# Side-chain replacements in a nanobody against a Bacteroidales ryanodine receptor

The starting design is a 117-residue nanobody with no reliably defined position on its target, a sequence from the Bacteroidales ryanodine receptor Ryr.

Target sequence: MTKTKYEPHPVDTSDISLPAELTPLIDDMCRNVHEVWAATRIAQGWTYGARRDDAAKHHPCLVPYDDLTDEEREFDRNTSLETIKLILKLGFKINKG

Starting design: DVQLVESGGGVVQPGGSLRLSCVASGYTVSTFDNGWYRQAPGKEREKVAHIERGGSTSYADSAKGRFTISRDESKNTVYLQMNSLRPEDTAAYYCRAWDTYEKESYWGQGTLVTVSS

Modelled complex:
């Protein structure tokens, strides 16, 4: 009846183990996920601020990837892992060429 | 407005069990990663369990085999089942949600767990 009836169901990847040889790939993906996110925010006029402030367009993660805290890097890691595990769940193999 | 409200804490003897609940509003629990943290007096907060949007779970070494994180989409709730509790599990327990698009975390107020004989 309303727009709120949509209920997303992400694919269940709980049975997927990340092969150890893909760890360097995850590290590279995390960095690029951050860079793309940051570039988009900067293009929209956002700048660094110690606290998120939507009116001033400030975000604490608008720093170089290497300057992020471990807690801040968890966002990039969560995104990267979900994507890799989905690829594997769908039956694909990932090999370095 | 994202809100997380924990419950289920209490006093229990060593070897006992507790189930913590984290009722979410403002988002659907399967759309963010969720986790449980704890903080004992005088110590830093540590993550003890994590559930990914896709359902994969992970645990701190201190919790493996004893704690289970899960979620129930129909109740919009994240759980932490804690078994074989030890005195060192005594802490305030907090749930967390990661909003990866906004790079924002949301935290509950905490629920106190005391394990003592």
């Amino acid at each position: 009846m309303t727009k709120t009836k949509y209920e997303p169901h992400p694919v269940d990847t709980s049975d997927i183990s990340l092969p150890a040889e893909l760890t360097p790939l995850i590290d590279d993906m995390c960095r690029n996920v951050h860079e793309v996110w940051a570039a988009t925010r900067i293009a929209q006029g956002w700048t660094y601020g110690a606290r998120r402030d939507d009116a001033a367009k400030h975000h604490p993660c608008l720093v170089p990837y290497d300057d992020l805290t471990d807690e801040e890097r968890e966002f990039d890691r969560n995104t990267s892992l979900e994507t890799i595990k989905l690829i594997l769940k769908l039956g694909f193999k990932i090999n370095k060429g | 407005d994202v809100q997380l409200v924990e419950s289920g804490g209490g006093v229990v003897q060593p070897g006992g069990s507790l189930r913590l609940s984290c009722v979410a509003s403002g988002y659907t629990v399967s759309t963010f990663d969720n986790g449980w943290y704890r903080q004992a007096p005088g110590k830093e907060r540590e993550k003890v369990a994590h559930i990914e949007r896709g359902g994969s779970t992970s645990y701190a070494d201190s919790a493996k085999g004893r704690f289970t994180i899960s979620r129930d989409e129909s109740k919009n709730t994240v759980y932490l089942q804690m078994n074989s509790l030890r005195p060192e599990d005594t802490a305030a327990y907090y749930c967390r949600a990661w909003d990866t698009y906004e790079k924002e975390s949301y935290w509950g107020q905490g629920t106190l767990v005391t394990v003592s004989s």

All structures and binding effects here are computed, and only experiments could confirm them. Residues are numbered sequentially along each chain, not by an antibody scheme, and belong to the binder unless marked as the target's. Each design is built from, and compared with, the best so far, called the baseline.

1. For predicted binding, combining G54W in CDR2 with R96N and D99E in CDR3 is detrimental. The replacements add bulk, remove a positive charge and lengthen an acid, but neither design sits definitely enough to show which matters.

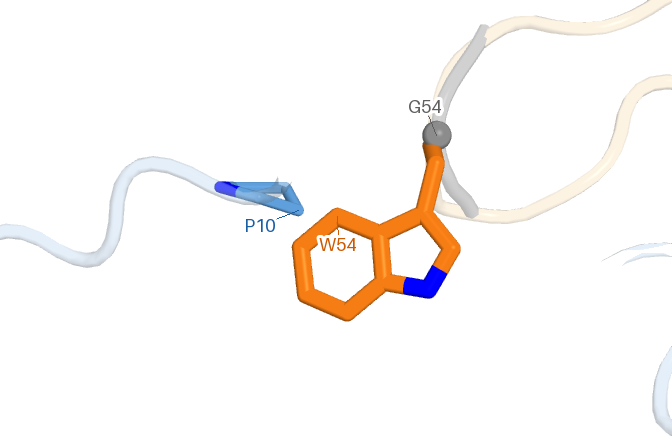
G54W near target P10, with the old binder laid onto the new pose (old side chain gray, new orange, target blue). The close-ups each come from a single predicted structure, whose polar contacts are dashed; the text goes by what most predictions agree on, which may be fewer bonds.

2. K103V, when placed in the baseline, unfavorably shifts predicted binding. A long, positive CDR3 side chain becomes short and nonpolar, and the binder's placement stays uncertain.

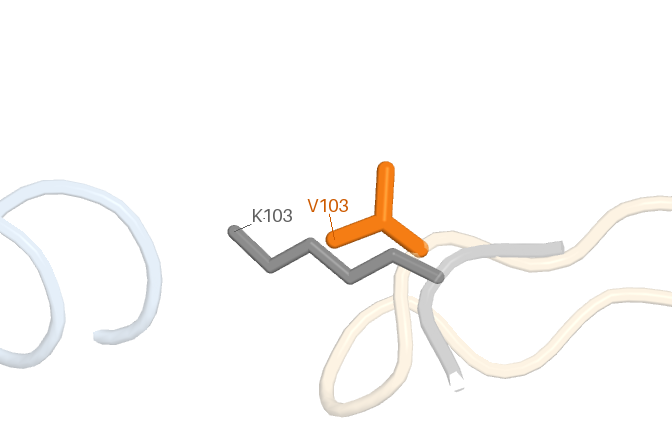
K103V, with the old binder laid onto the new pose and no target residue close enough to draw.

3. If the binder undergoes R96E, its complex is expected to form less readily. The charge at the base of CDR3 is reversed, but no dependable contacts explain the loss.

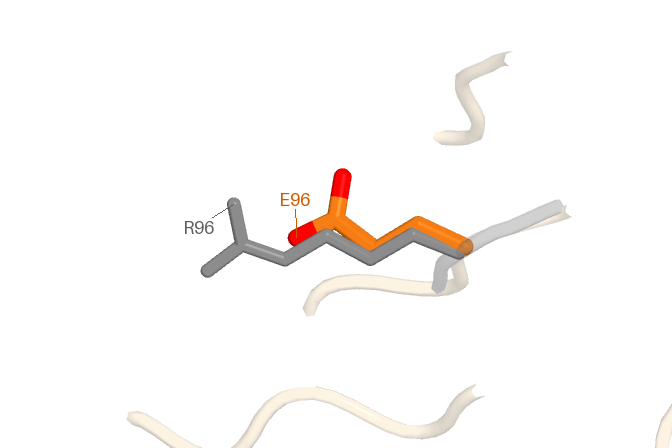
R96E, with the old binder overlaid on the new pose and no target residue within drawing range.

4. The G54S variant is a worse predicted binder than the baseline. Serine restricts the CDR2 backbone more than glycine does, a possible cause that the unsettled pose cannot confirm.

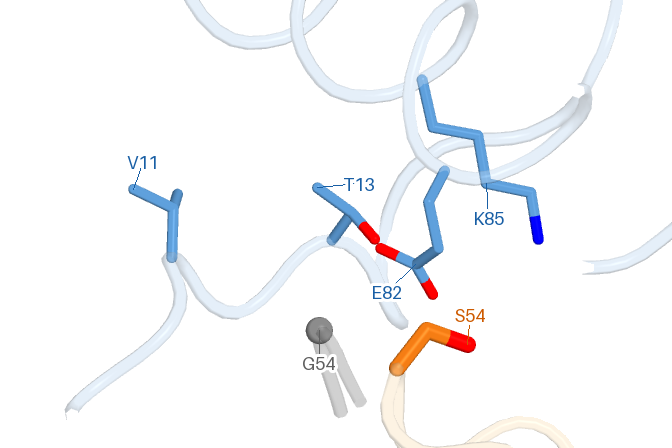
G54S with target V11, T13, E82 and K85.

5. Once G55T is introduced, the nanobody is modelled as a weaker binder. The neighboring CDR2 glycine gives way to a branched residue, again without a trustworthy interface to interpret.

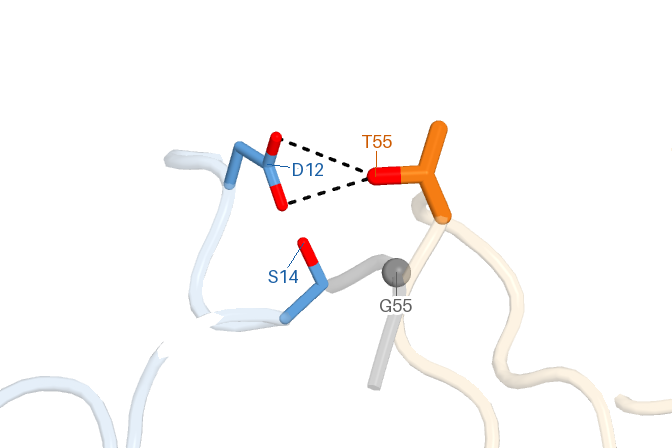
G55T with target D12 and S14.

6. Here R53M is examined, and computed binding is diminished by it. CDR2 keeps a long side chain but loses a positive charge. Placement is still unresolved, and the starting design remains the baseline.

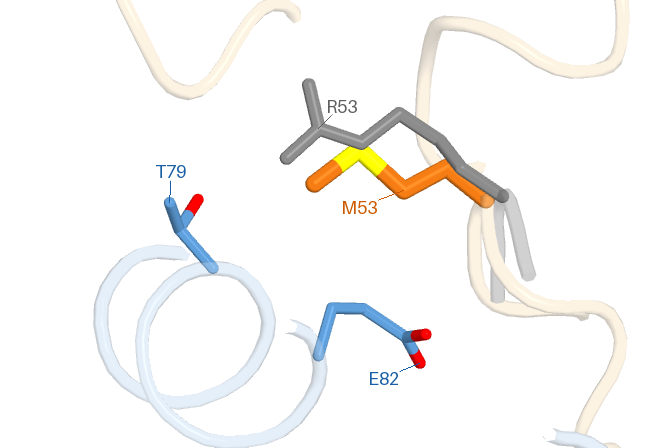
R53M with target T79 and E82.

7. As far as predicted binding goes, W98M is highly beneficial. The nanobody now takes a definite position, with M98 in CDR3 resting against F75 on a target helix. Flexible methionine plausibly fits where the rigid tryptophan ring could not. This design becomes the baseline.

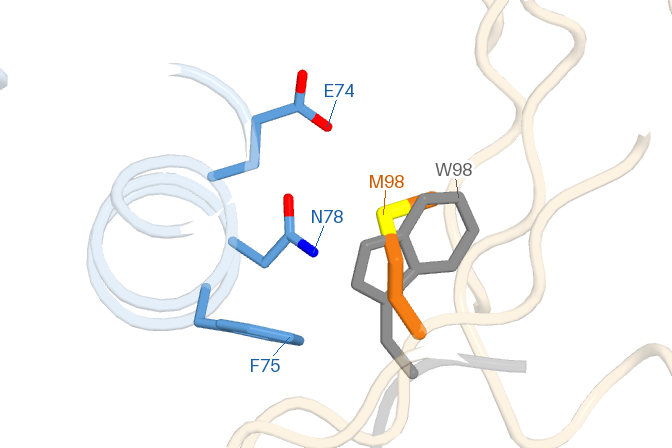
W98M with target E74, F75 and N78.

8. G55S, R96T and K103L, when placed in the baseline, shift predicted binding very unfavorably, and the defined pose is lost. Beforehand, G55 only grazes target S14, whereas R96 hydrogen-bonds to the backbone of target E71 and forms a salt bridge with target E74. K103 lies against target W37, C61 and F75 and pairs with target D76. Removing two positive charges from this acidic surface is a likely cause, though no replacement is isolated.

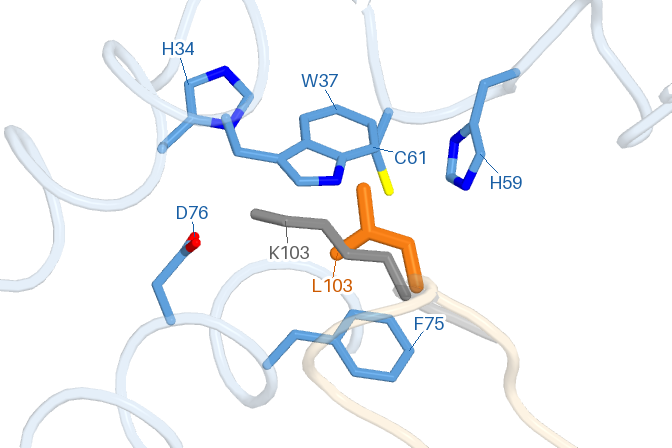
K103L laid onto the earlier design's pose, with target H34, W37, H59, C61, F75 and D76.

9. If the binder undergoes E52D, Y101L and S105D, its complex is predicted to form less readily. In CDR2, D52 keeps the salt bridge to target K85. In CDR3, L101 loses tyrosine's hydrogen bond to target E82, while D105 meets target F75 more fully than serine did. Elsewhere, Y37 and R96 lose polar links to target E74. These losses may outweigh gains such as a hydrogen bond from H50 to target N78.

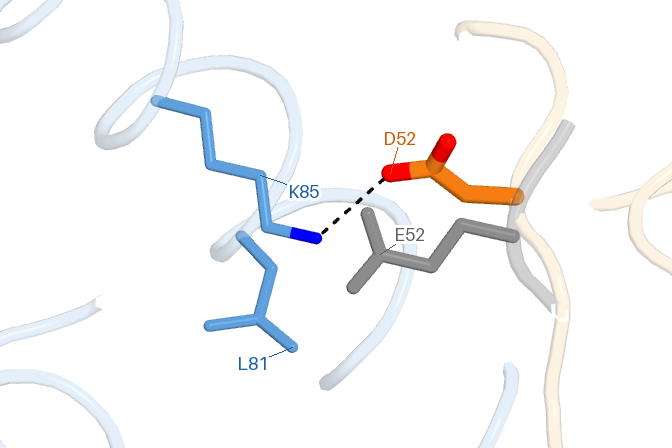
E52D with target L81 and K85.

10. The E52L variant is a better predicted binder than the baseline. It gives up the salt bridge to target K85 and nestles against target N78, L81 and E82. G54 also gains a backbone hydrogen bond with target T13, although Y37 and S56 lose hydrogen bonds. Nonpolar packing appears to suit this site better than an acid close to target E82. L52 is carried forward.

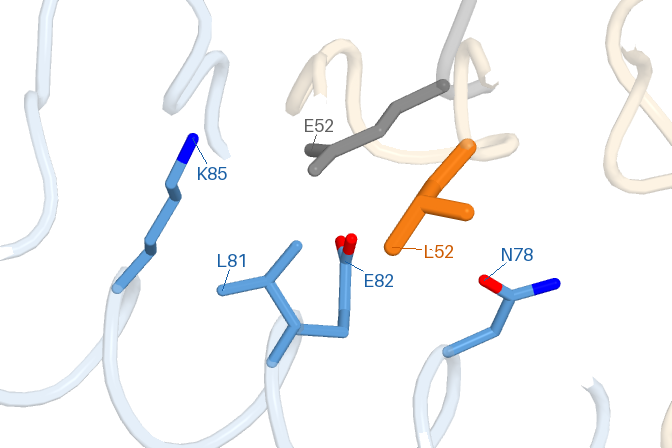
E52L with target N78, L81, E82 and K85.

11. Once D33P is introduced, the nanobody is modelled as a tighter binder. Both residues lie against target N78 from CDR1. Elsewhere, M98 reaches target E74, H50 moves its hydrogen bond from target N78 to E74, and the R53 backbone bonds to target E82, while T57 releases target K85. Proline may help by stiffening the loop or by removing a charge facing an acidic helix. P33 joins the baseline.

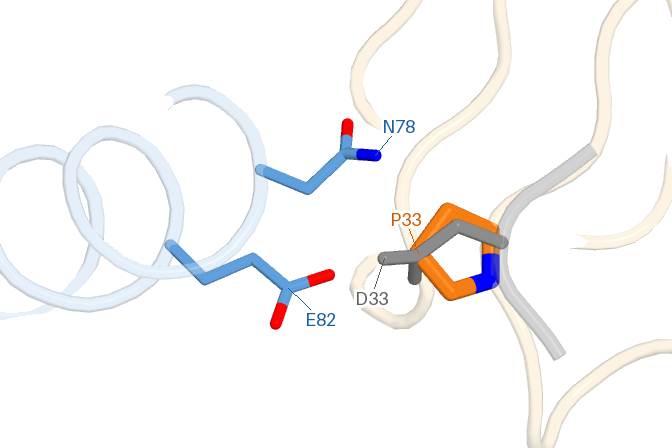
D33P with target N78 and E82.

12. Here S30W, Y101A and E104D are examined, and computed binding is enhanced by them. W30 in CDR1 leans on target P10, where serine had no lasting contact. A101 preserves the backbone hydrogen bond to target W37, and D104 the salt bridge to target R52. T100 gains a hydrogen bond to target N78, while E102 loses one to target R52. Aromatic packing against proline may contribute, but the credit cannot be divided. All three replacements are kept.

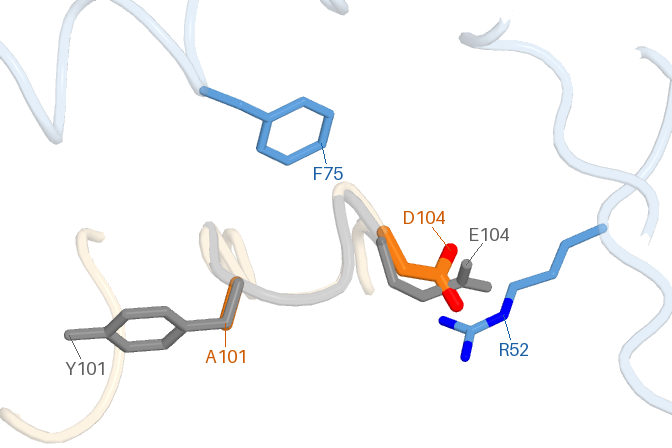
Y101A and E104D with target R52 and F75.

13. For predicted binding, G54L is detrimental. Leucine reaches target P10 but forfeits the backbone hydrogen bond with target T13, and L52 and R53 lose contacts with target E82. As with tryptophan and serine earlier, a side chain here does not help, suggesting that this turn needs glycine's small size or flexibility.

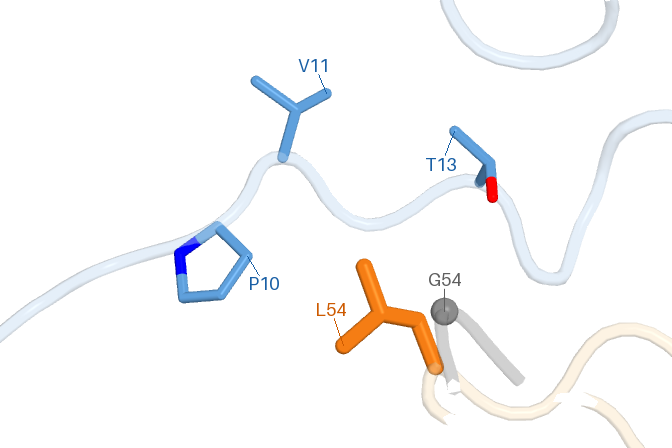
G54L with target P10, V11 and T13.

14. T100D, when placed in the baseline, leaves predicted binding about where it was. Like threonine, this CDR3 aspartate touches target F75 and hydrogen-bonds to target N78. Added packing against that asparagine may be offset by the like charge of nearby target E82 and by contacts lost at M98 and K103. The baseline is unchanged.

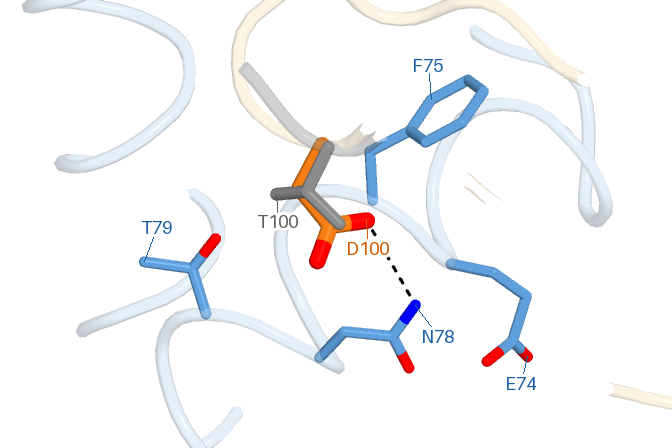
T100D with target E74, F75, N78 and T79.

15. If the binder undergoes D104H, its complex is expected to form about as readily. Histidine loses the salt bridge to target R52 and only brushes that residue and target F75, while T100 loses its hydrogen bond to target N78. Neither interaction seems essential. The baseline keeps D104.

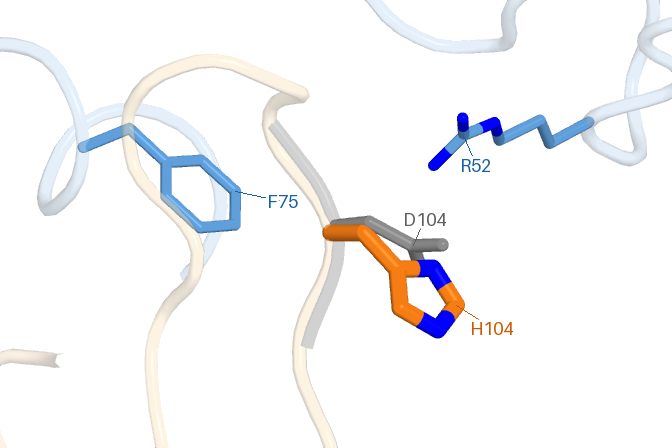
D104H with target R52 and F75.

16. The T100F variant is a far worse predicted binder than the baseline. Phenylalanine settles against target T79, abandoning threonine's contact with target F75 and its hydrogen bond to target N78. K47 and M98 also lose interactions with target E74. The ring is probably too large for this site and disturbs the fit along the helix.

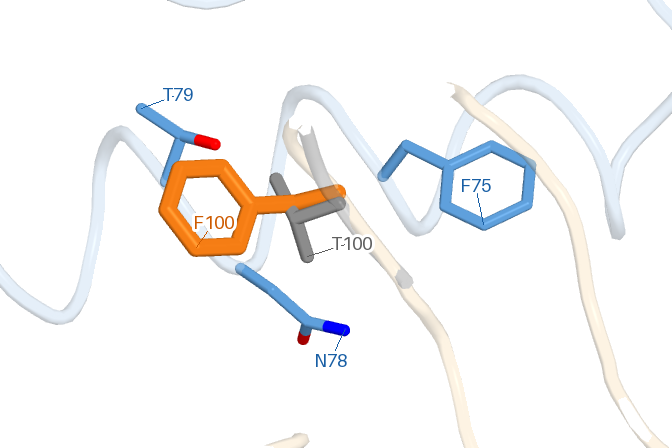
T100F with target F75, N78 and T79.

17. Once N34H, T100D and D104E are introduced, the nanobody is modelled as a tighter binder. Position 34 in CDR1 has no persistent target contact before or after. D100 still engages target F75 and N78, and E104 still pairs with target R52. W30 gains a hydrogen bond to the backbone of target P8, and the E102 backbone regains one to target R52, while K103 loses one to target H34. Since T100D alone is neutral, the gain presumably involves the other replacements or the combination, but the contacts do not show how. All three are carried forward.

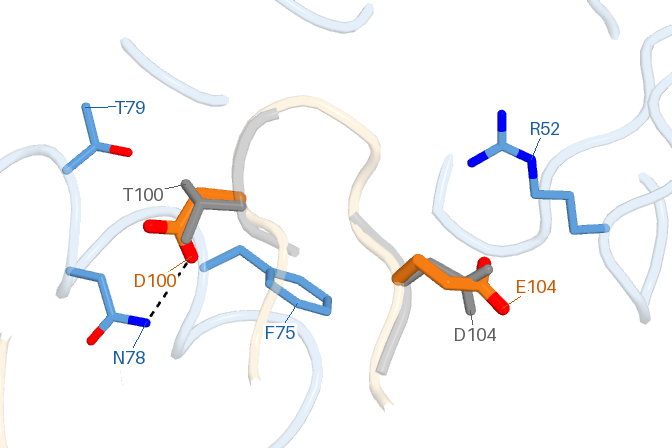
T100D and D104E with target R52, F75, N78 and T79.

18. Here W30T, G54D and D100W are examined, and computed binding is greatly diminished by them. T30 loses tryptophan's hold on target P8, H9 and P10. D54 hydrogen-bonds to target T13 and pairs with target K85, but lacks glycine's backbone pairing with target T13 and S14. W100 merely skims target F75 and T79, without the hydrogen bond to target N78. Any of these changes could contribute, and none is kept.

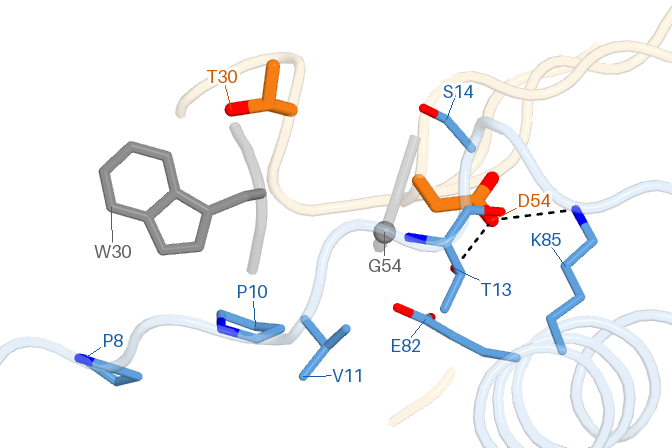
G54D and W30T with target P8, P10, T13, S14, E82 and K85.

Design 17 is the best overall, with a well-defined modelled interface and far better predicted binding than the start. It carries S30W, D33P, N34H, E52L, W98M, T100D and Y101A.

Final design: DVQLVESGGGVVQPGGSLRLSCVASGYTVWTFPHGWYRQAPGKEREKVAHILRGGSTSYADSAKGRFTISRDESKNTVYLQMNSLRPEDTAAYYCRAMDDAEKESYWGQGTLVTVSS

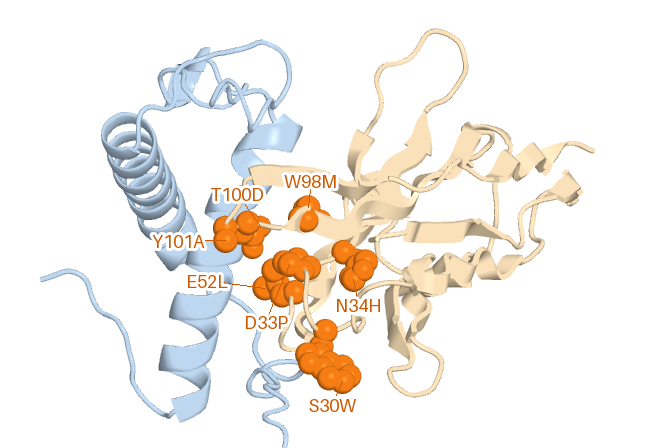
The whole final complex, with the target pale blue, the binder pale orange and side chains that differ from the start as orange spheres.

The predictions favor a binder that covers the target's helical surface from E71 to K85 with moderately sized side chains. Methionine at 98, against target E74 and F75, is the largest single gain. Leucine at 52 and proline at 33, both beside target N78, are preferred to the acids they replace, and position 100 suits a small polar residue such as threonine or aspartate.

Around this center, the favored design meets target acids with positive charges: R45 and R96 at target E71, K47 at target E74, K103 at target D76 and R53 at target E82. It holds the target loop from P8 to S14 with tryptophan at 30 and the backbone of glycine at 54. E102 pairs with target R41 and R52, whereas the acid at 104 appears dispensable and alanine suffices for the backbone contact at 101.

The predictions disfavor large aromatic rings at 98 or 100, replacement of the glycines at 54 and 55, and loss of the positive charges at 53, 96 and 103.